# Side-chain edits in a minibinder against Mycoplasma RuvA

A helical surface that mixes exposed aliphatic side chains with lysines and carboxylates poses a chemical problem: a partner must cover the hydrocarbon without stranding the neighbouring charges away from water. The site considered here, on the Mycoplasma Holliday junction branch migration complex subunit RuvA, was such a surface.

Target sequence: MNDYINGLLHKIDDKYLYIELNNSGYRFLYLKTDLKDLKLNQNNQVYVAINVIDNVFKYYGFKNQLIRDLFELLININTIGEKTAFLILENYNYNELIDIFKNGRTDKILQLKGIGNYTARLIINSVQKELFNNKISDKKNKVITSLEKLGYKTKDIYKIIINIDEDMNIEDLTKYVLEQLSYLHN

Starting minibinder: MTYRYLLRKYRRENPYMAIFLEVLREIFGDDAQFERFVAKFGSEAEFDAFVGRHAPRFRAKVAQ

Structures and outcomes were computed rather than measured, each effect coming from a comparison of predicted interfaces. Every variant was made from the incumbent, the best design so far, and compared with it. Below, residues numbered up to 64 belong to the binder and higher numbers to the target.

## Q33S

Q33S was predicted to roughly match the incumbent, which was retained. In helix 3, Gln33 had rested against target Ile170 and Glu171 and hydrogen-bonded to the latter. The shorter serine kept only the hydrogen bond, while new packing between Arg36 and Glu171 may have compensated.

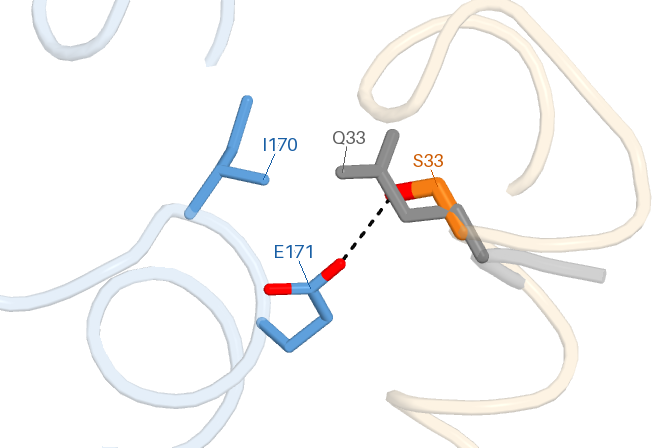
Q33S beside target Ile170 and Glu171, with the old side chain gray, the new one orange and target residues blue. The close-ups each come from a single predicted structure, whose polar contacts are dashed; the text counts only contacts that most of the models share.

## I27W/F41W

I27W/F41W was expected to lower affinity sharply. Ile27 in helix 2 had met target Ser146 and Ile170, and the loop residue Phe41 had met Lys175. The variant could not be placed reliably; one or both indole rings may have been too bulky.

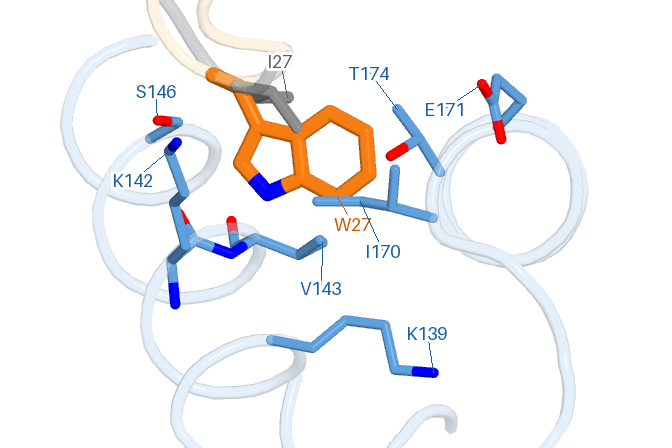
I27W laid onto the incumbent's pose, near target Ser146 and Ile170.

## L24F/F50Y/K61S

In the L24F/F50Y/K61S variant, the modelled hold on the target was far weaker. Leu24 in helix 2 had only grazed the target, while Phe50 and Lys61 in helix 4 had contacted Leu178 and Gly151, respectively. No dependable binding geometry emerged, and the edits could not be separated.

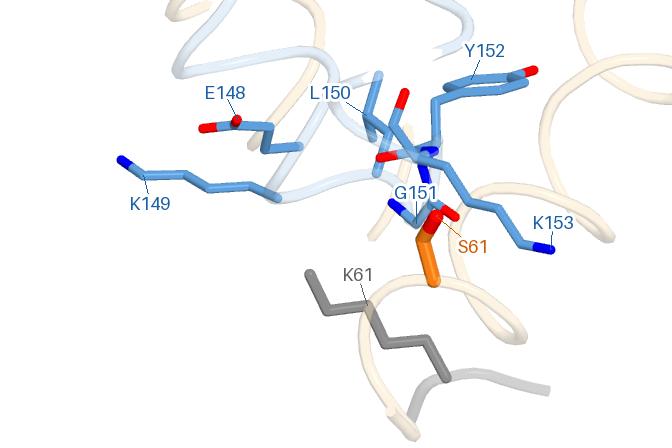
K61S laid onto the incumbent's pose, near target Leu150 and Gly151.

## F28Y

With F28Y, recognition of the target was predicted to deteriorate severely. Phe28 in helix 2 had lain against target Ile170, Glu171 and Thr174. One added hydroxyl left the binder without a convincing placement, suggesting that this spot lacked either room or a hydrogen-bond partner for it.

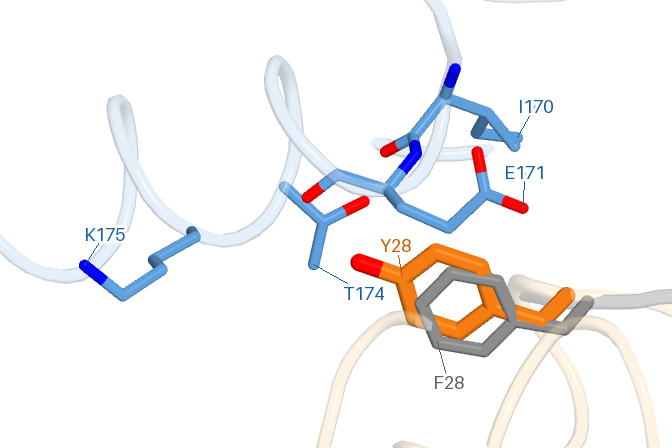
F28Y laid onto the incumbent's pose, near target Ile170, Glu171 and Thr174.

## F37M/R57V

F37M/R57V did not appreciably alter predicted binding and was not kept. In helix 3, Phe37 had spanned target Glu171, Thr174 and Lys175, whereas methionine reached only Glu171. In helix 4, Val57 preserved the arginine's contacts with Tyr152 and His185 and added Gly151, and Arg53 now met Ser182. Losses and gains may have cancelled.

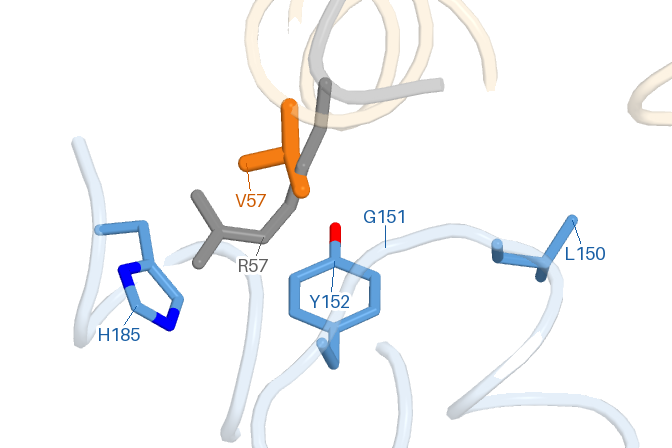
R57V beside target Gly151, Tyr152 and His185.

## L24F/F37I/F41L

L24F/F37I/F41L was computed to be about equal to the incumbent, which stayed. The smaller Ile37 and Leu41 lost steady contact with the target, and Phe24 merely brushed Leu150. The binder sat differently, however, so the tie did not show that the two rings were dispensable in the original arrangement.

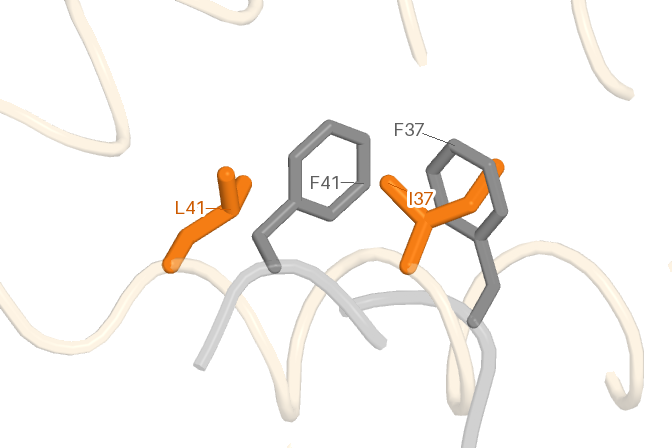
F37I/F41L, with the old binder laid onto the variant's pose and no target residue close enough to draw.

## E26F/F37Y

E26F/F37Y was expected to lower affinity greatly, and the variant's position on the target was uncertain. The first edit removed the helix 2 carboxylate that had paired with target Lys149; the second added a hydroxyl to the ring lying along Glu171, Thr174 and Lys175. Either could have been responsible.

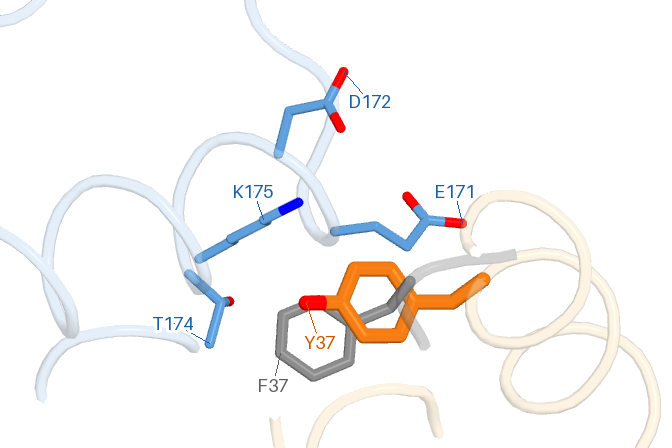
F37Y beside target Glu171, Thr174 and Lys175.

## L24I/Q33T/R57V

In the L24I/Q33T/R57V variant, the predicted hold was stronger, and it became the incumbent. Ile24 engaged target Leu150, Thr33 kept packing against Glu171 but gave up Ile170 and the hydrogen bond, and Val57 retained Tyr152 and His185. Elsewhere, Ile27 gained Val143, Arg36 packed against Glu171, and Lys61 reached Leu150. Together, the β-branched replacements may have seated the helices more closely.

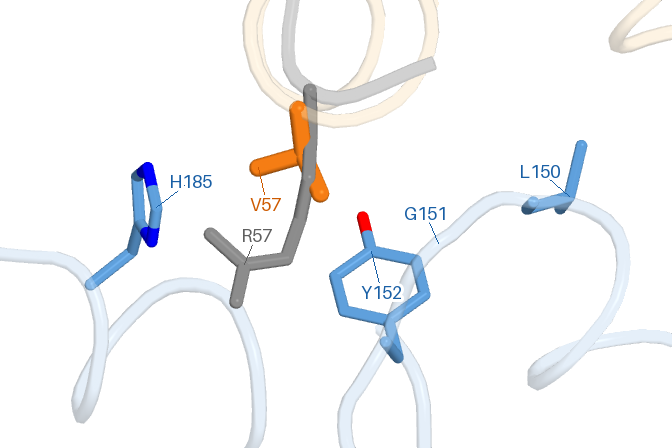
R57V beside target Tyr152 and His185.

## F28M/K61F

With F28M/K61F, recognition was predicted to improve, and both edits were carried forward. Met28 met the same target residues as the ring had, Ile170, Glu171 and Thr174, perhaps fitting them better through its flexibility. Phe61 kept Gly151, although positions 24 and 61 both lost Leu150. Glu26 gained a backbone hydrogen bond to Lys142.

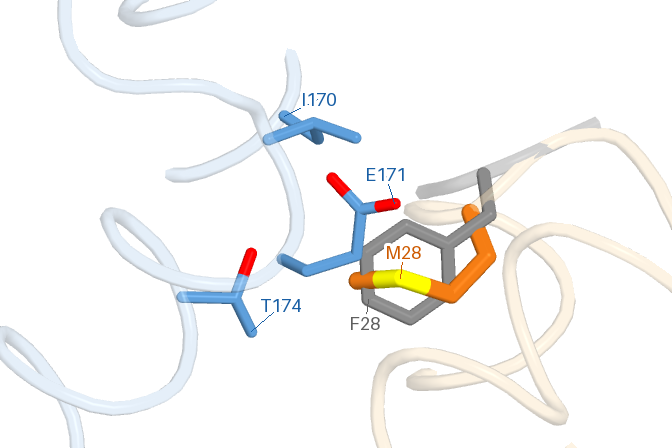
F28M beside target Ile170, Glu171 and Thr174.

## R36V/F37R/V57A

R36V/F37R/V57A greatly reduced predicted binding, leaving no trustworthy pose. The edits removed the salt bridge from Arg36 in helix 3 to target Glu171, put a charge in place of the Phe37 ring, and shortened the side chain against Tyr152. Each was a plausible cost.

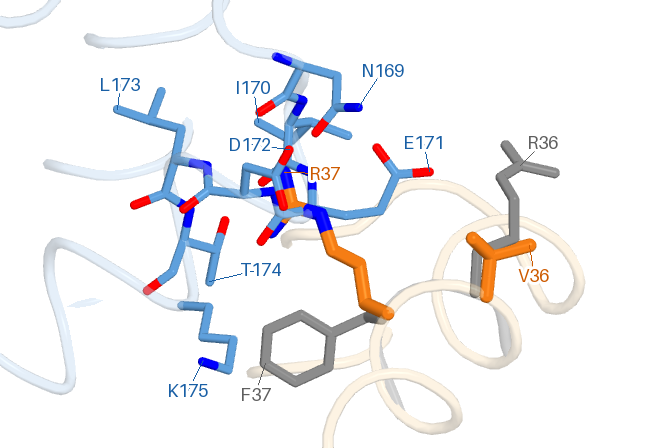
R36V/F37R laid onto the incumbent's pose, near target Glu171, Thr174 and Lys175.

## F61K

F61K was predicted to roughly match the incumbent, so Phe61 stayed. Either side chain contacted target Gly151, although with lysine, binder His54 no longer packed against Tyr152. This reversion suggested that Met28 had supplied most of the benefit of F28M/K61F.

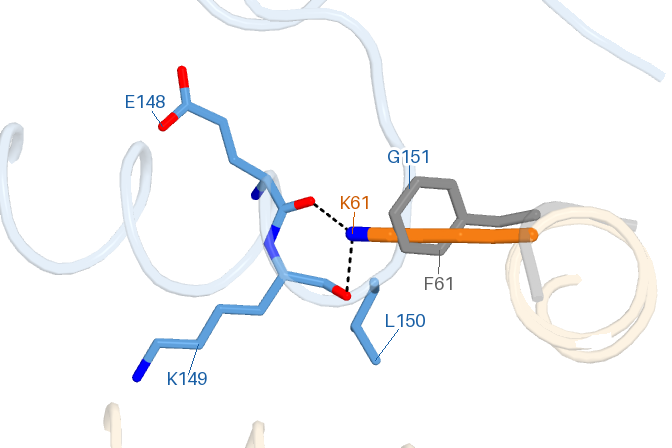
F61K beside target Leu150 and Gly151.

## T33R/K40Y/H54V

T33R/K40Y/H54V was expected to lower affinity substantially. Arg33 gained a salt bridge to target Glu171, but replacing Lys40 in helix 3 removed the one to Asp172. In helix 4, His54 had hydrogen-bonded to Tyr152 and the Leu178 backbone; valine, lacking polar side-chain atoms, bonded only to Tyr152, through a backbone group. The lost polar interactions may have outweighed the new one.

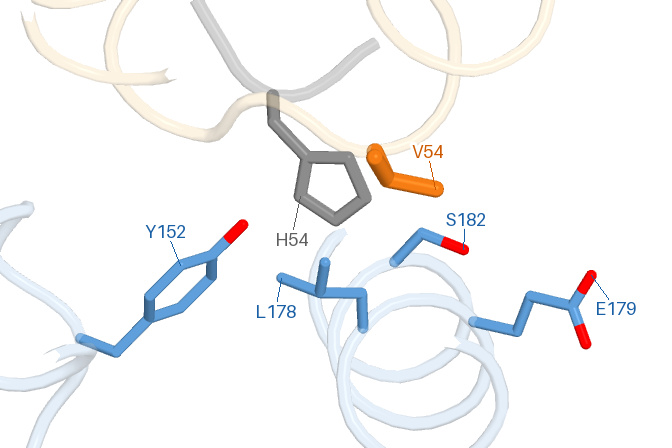
H54V beside target Tyr152, Leu178 and Ser182.

## I24Q/F50M/H54N

In the I24Q/F50M/H54N variant, the computed hold was far weaker, with no reliable placement. All three original side chains had lain near target Leu178, Ile24 only marginally. Removing two rings and introducing amides may have disrupted the packing around that leucine.

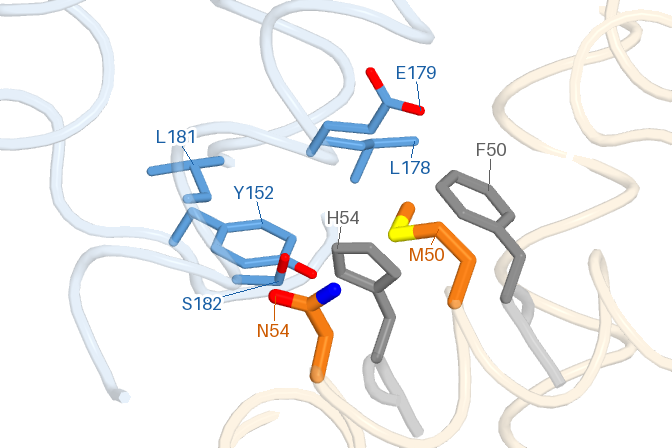
F50M/H54N beside target Tyr152, Leu178 and Ser182.

## M28L/F37H

With M28L/F37H, recognition was predicted to deteriorate severely, and the complex was poorly defined. Both positions had bordered target Glu171 and Thr174. Branched leucine may have fitted less well than methionine, or histidine may have been too polar to replace phenylalanine.

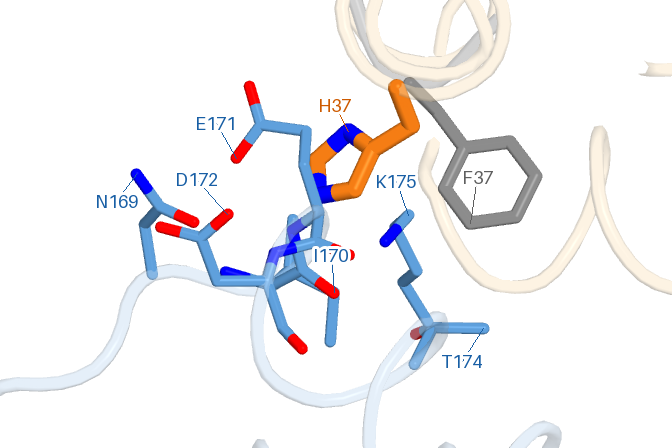
F37H laid onto the incumbent's pose, near target Glu171, Thr174 and Lys175.

## F20V

F20V greatly boosted predicted binding and gave a new incumbent. In helix 2, Phe20 had touched target Leu150 and Leu178; valine kept only Leu150. Yet Ile24 now reached Leu178, Ile27 gained Leu147 and Phe50 gained Lys175, although His54 lost its packing against Tyr152. The large ring had probably held neighbouring side chains away from the target.

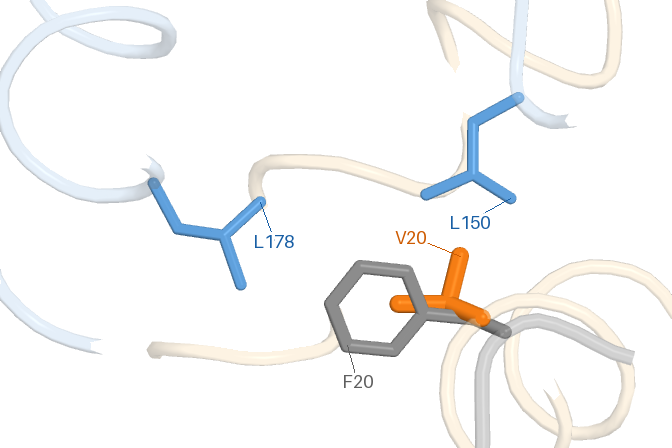
F20V beside target Leu150 and Leu178.

## K40Y/F61W

Against K40Y/F61W, the incumbent was predicted to remain the better binder. Tyr40 kept the lysine's packing but exchanged its salt bridge to target Asp172 for a hydrogen bond. Trp61 added Lys149 to the contacts with Leu150 and Gly151, perhaps too little to repay the lost charge pairing.

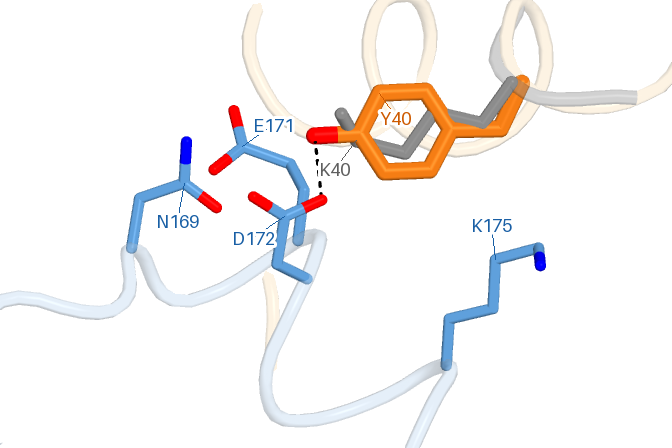
K40Y beside target Glu171, Asp172 and Lys175.

## V23R/F50Y/F61S

V23R/F50Y/F61S was expected to lower affinity sharply. In helix 2, Arg23 kept the valine's contacts with target Ser146 and Leu150 but brought a positive charge close to Lys149. Ser61 scarcely reached Leu150 and Gly151, Glu26 lost its bond to Lys142, and Ile27 lost Leu147. Repulsion and poorer packing probably outweighed a new hydrogen bond from Tyr50 to the Lys175 backbone.

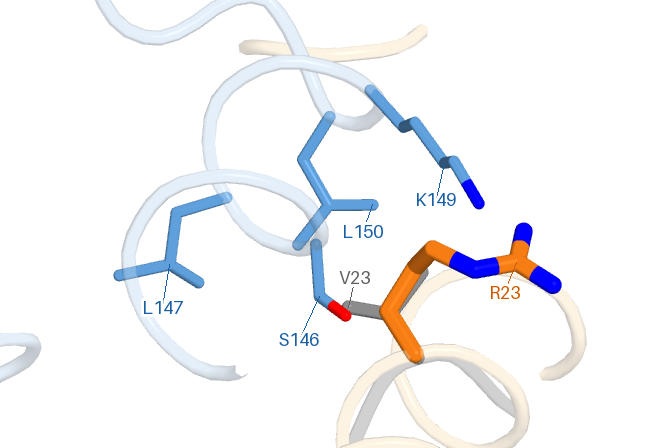
V23R beside target Ser146, Lys149 and Leu150.

## I27R/R36H

In the I27R/R36H variant, the modelled hold was far weaker, and no credible pose was found. Ile27 had nestled among target Val143, Ser146, Leu147, Ile170 and Thr174, a largely nonpolar setting presumably ill suited to arginine. Histidine, shorter and mostly neutral, was also unlikely to preserve the Arg36 salt bridge to Glu171.

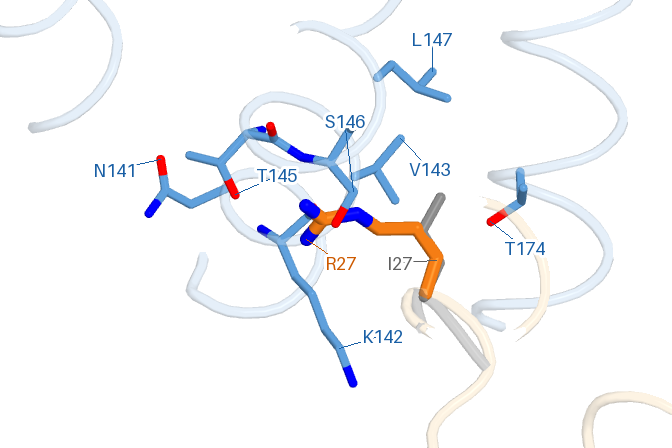
I27R laid onto the incumbent's pose, near target Val143, Ser146 and Leu147.

## F20V/L24I/F28M/Q33T/R57V/K61F

The best design overall combined these retained edits and was predicted to bind far better than the start.

Final sequence: MTYRYLLRKYRRENPYMAIVLEVIREIMGDDATFERFVAKFGSEAEFDAFVGRHAPVFRAFVAQ

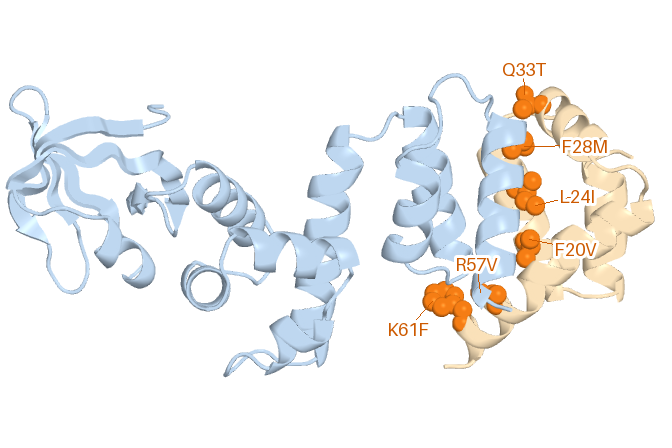
The whole final complex, with the target pale blue, the binder pale orange and side chains differing from the start as orange spheres.

The predictions favored moderately sized nonpolar side chains along binder helix 2: Val20 and Val23 against target Leu150, Ile24 against Leu178, Ile27 among Val143, Leu147 and Ile170, and Met28 against Ile170 and Thr174. Single edits gave the firmest evidence, favoring valine over phenylalanine at position 20 and disfavoring tyrosine at 28.

Around this centre, the favored design kept Phe37 along target Thr174 and Lys175, Phe50 against Leu178, and His54 hydrogen-bonded to Tyr152 and the Leu178 backbone. Complementary charges paired binder Glu26, Arg36 and Lys40 with target Lys149, Glu171 and Asp172, respectively. Positions 33, 57 and 61 each tolerated more than one side chain. With less certainty, because these edits came in combinations, the predictions argued against bulk or charge at 27, polar groups at 37, a positive charge at 23, and loss of the salt bridges or the His54 hydrogen bonds.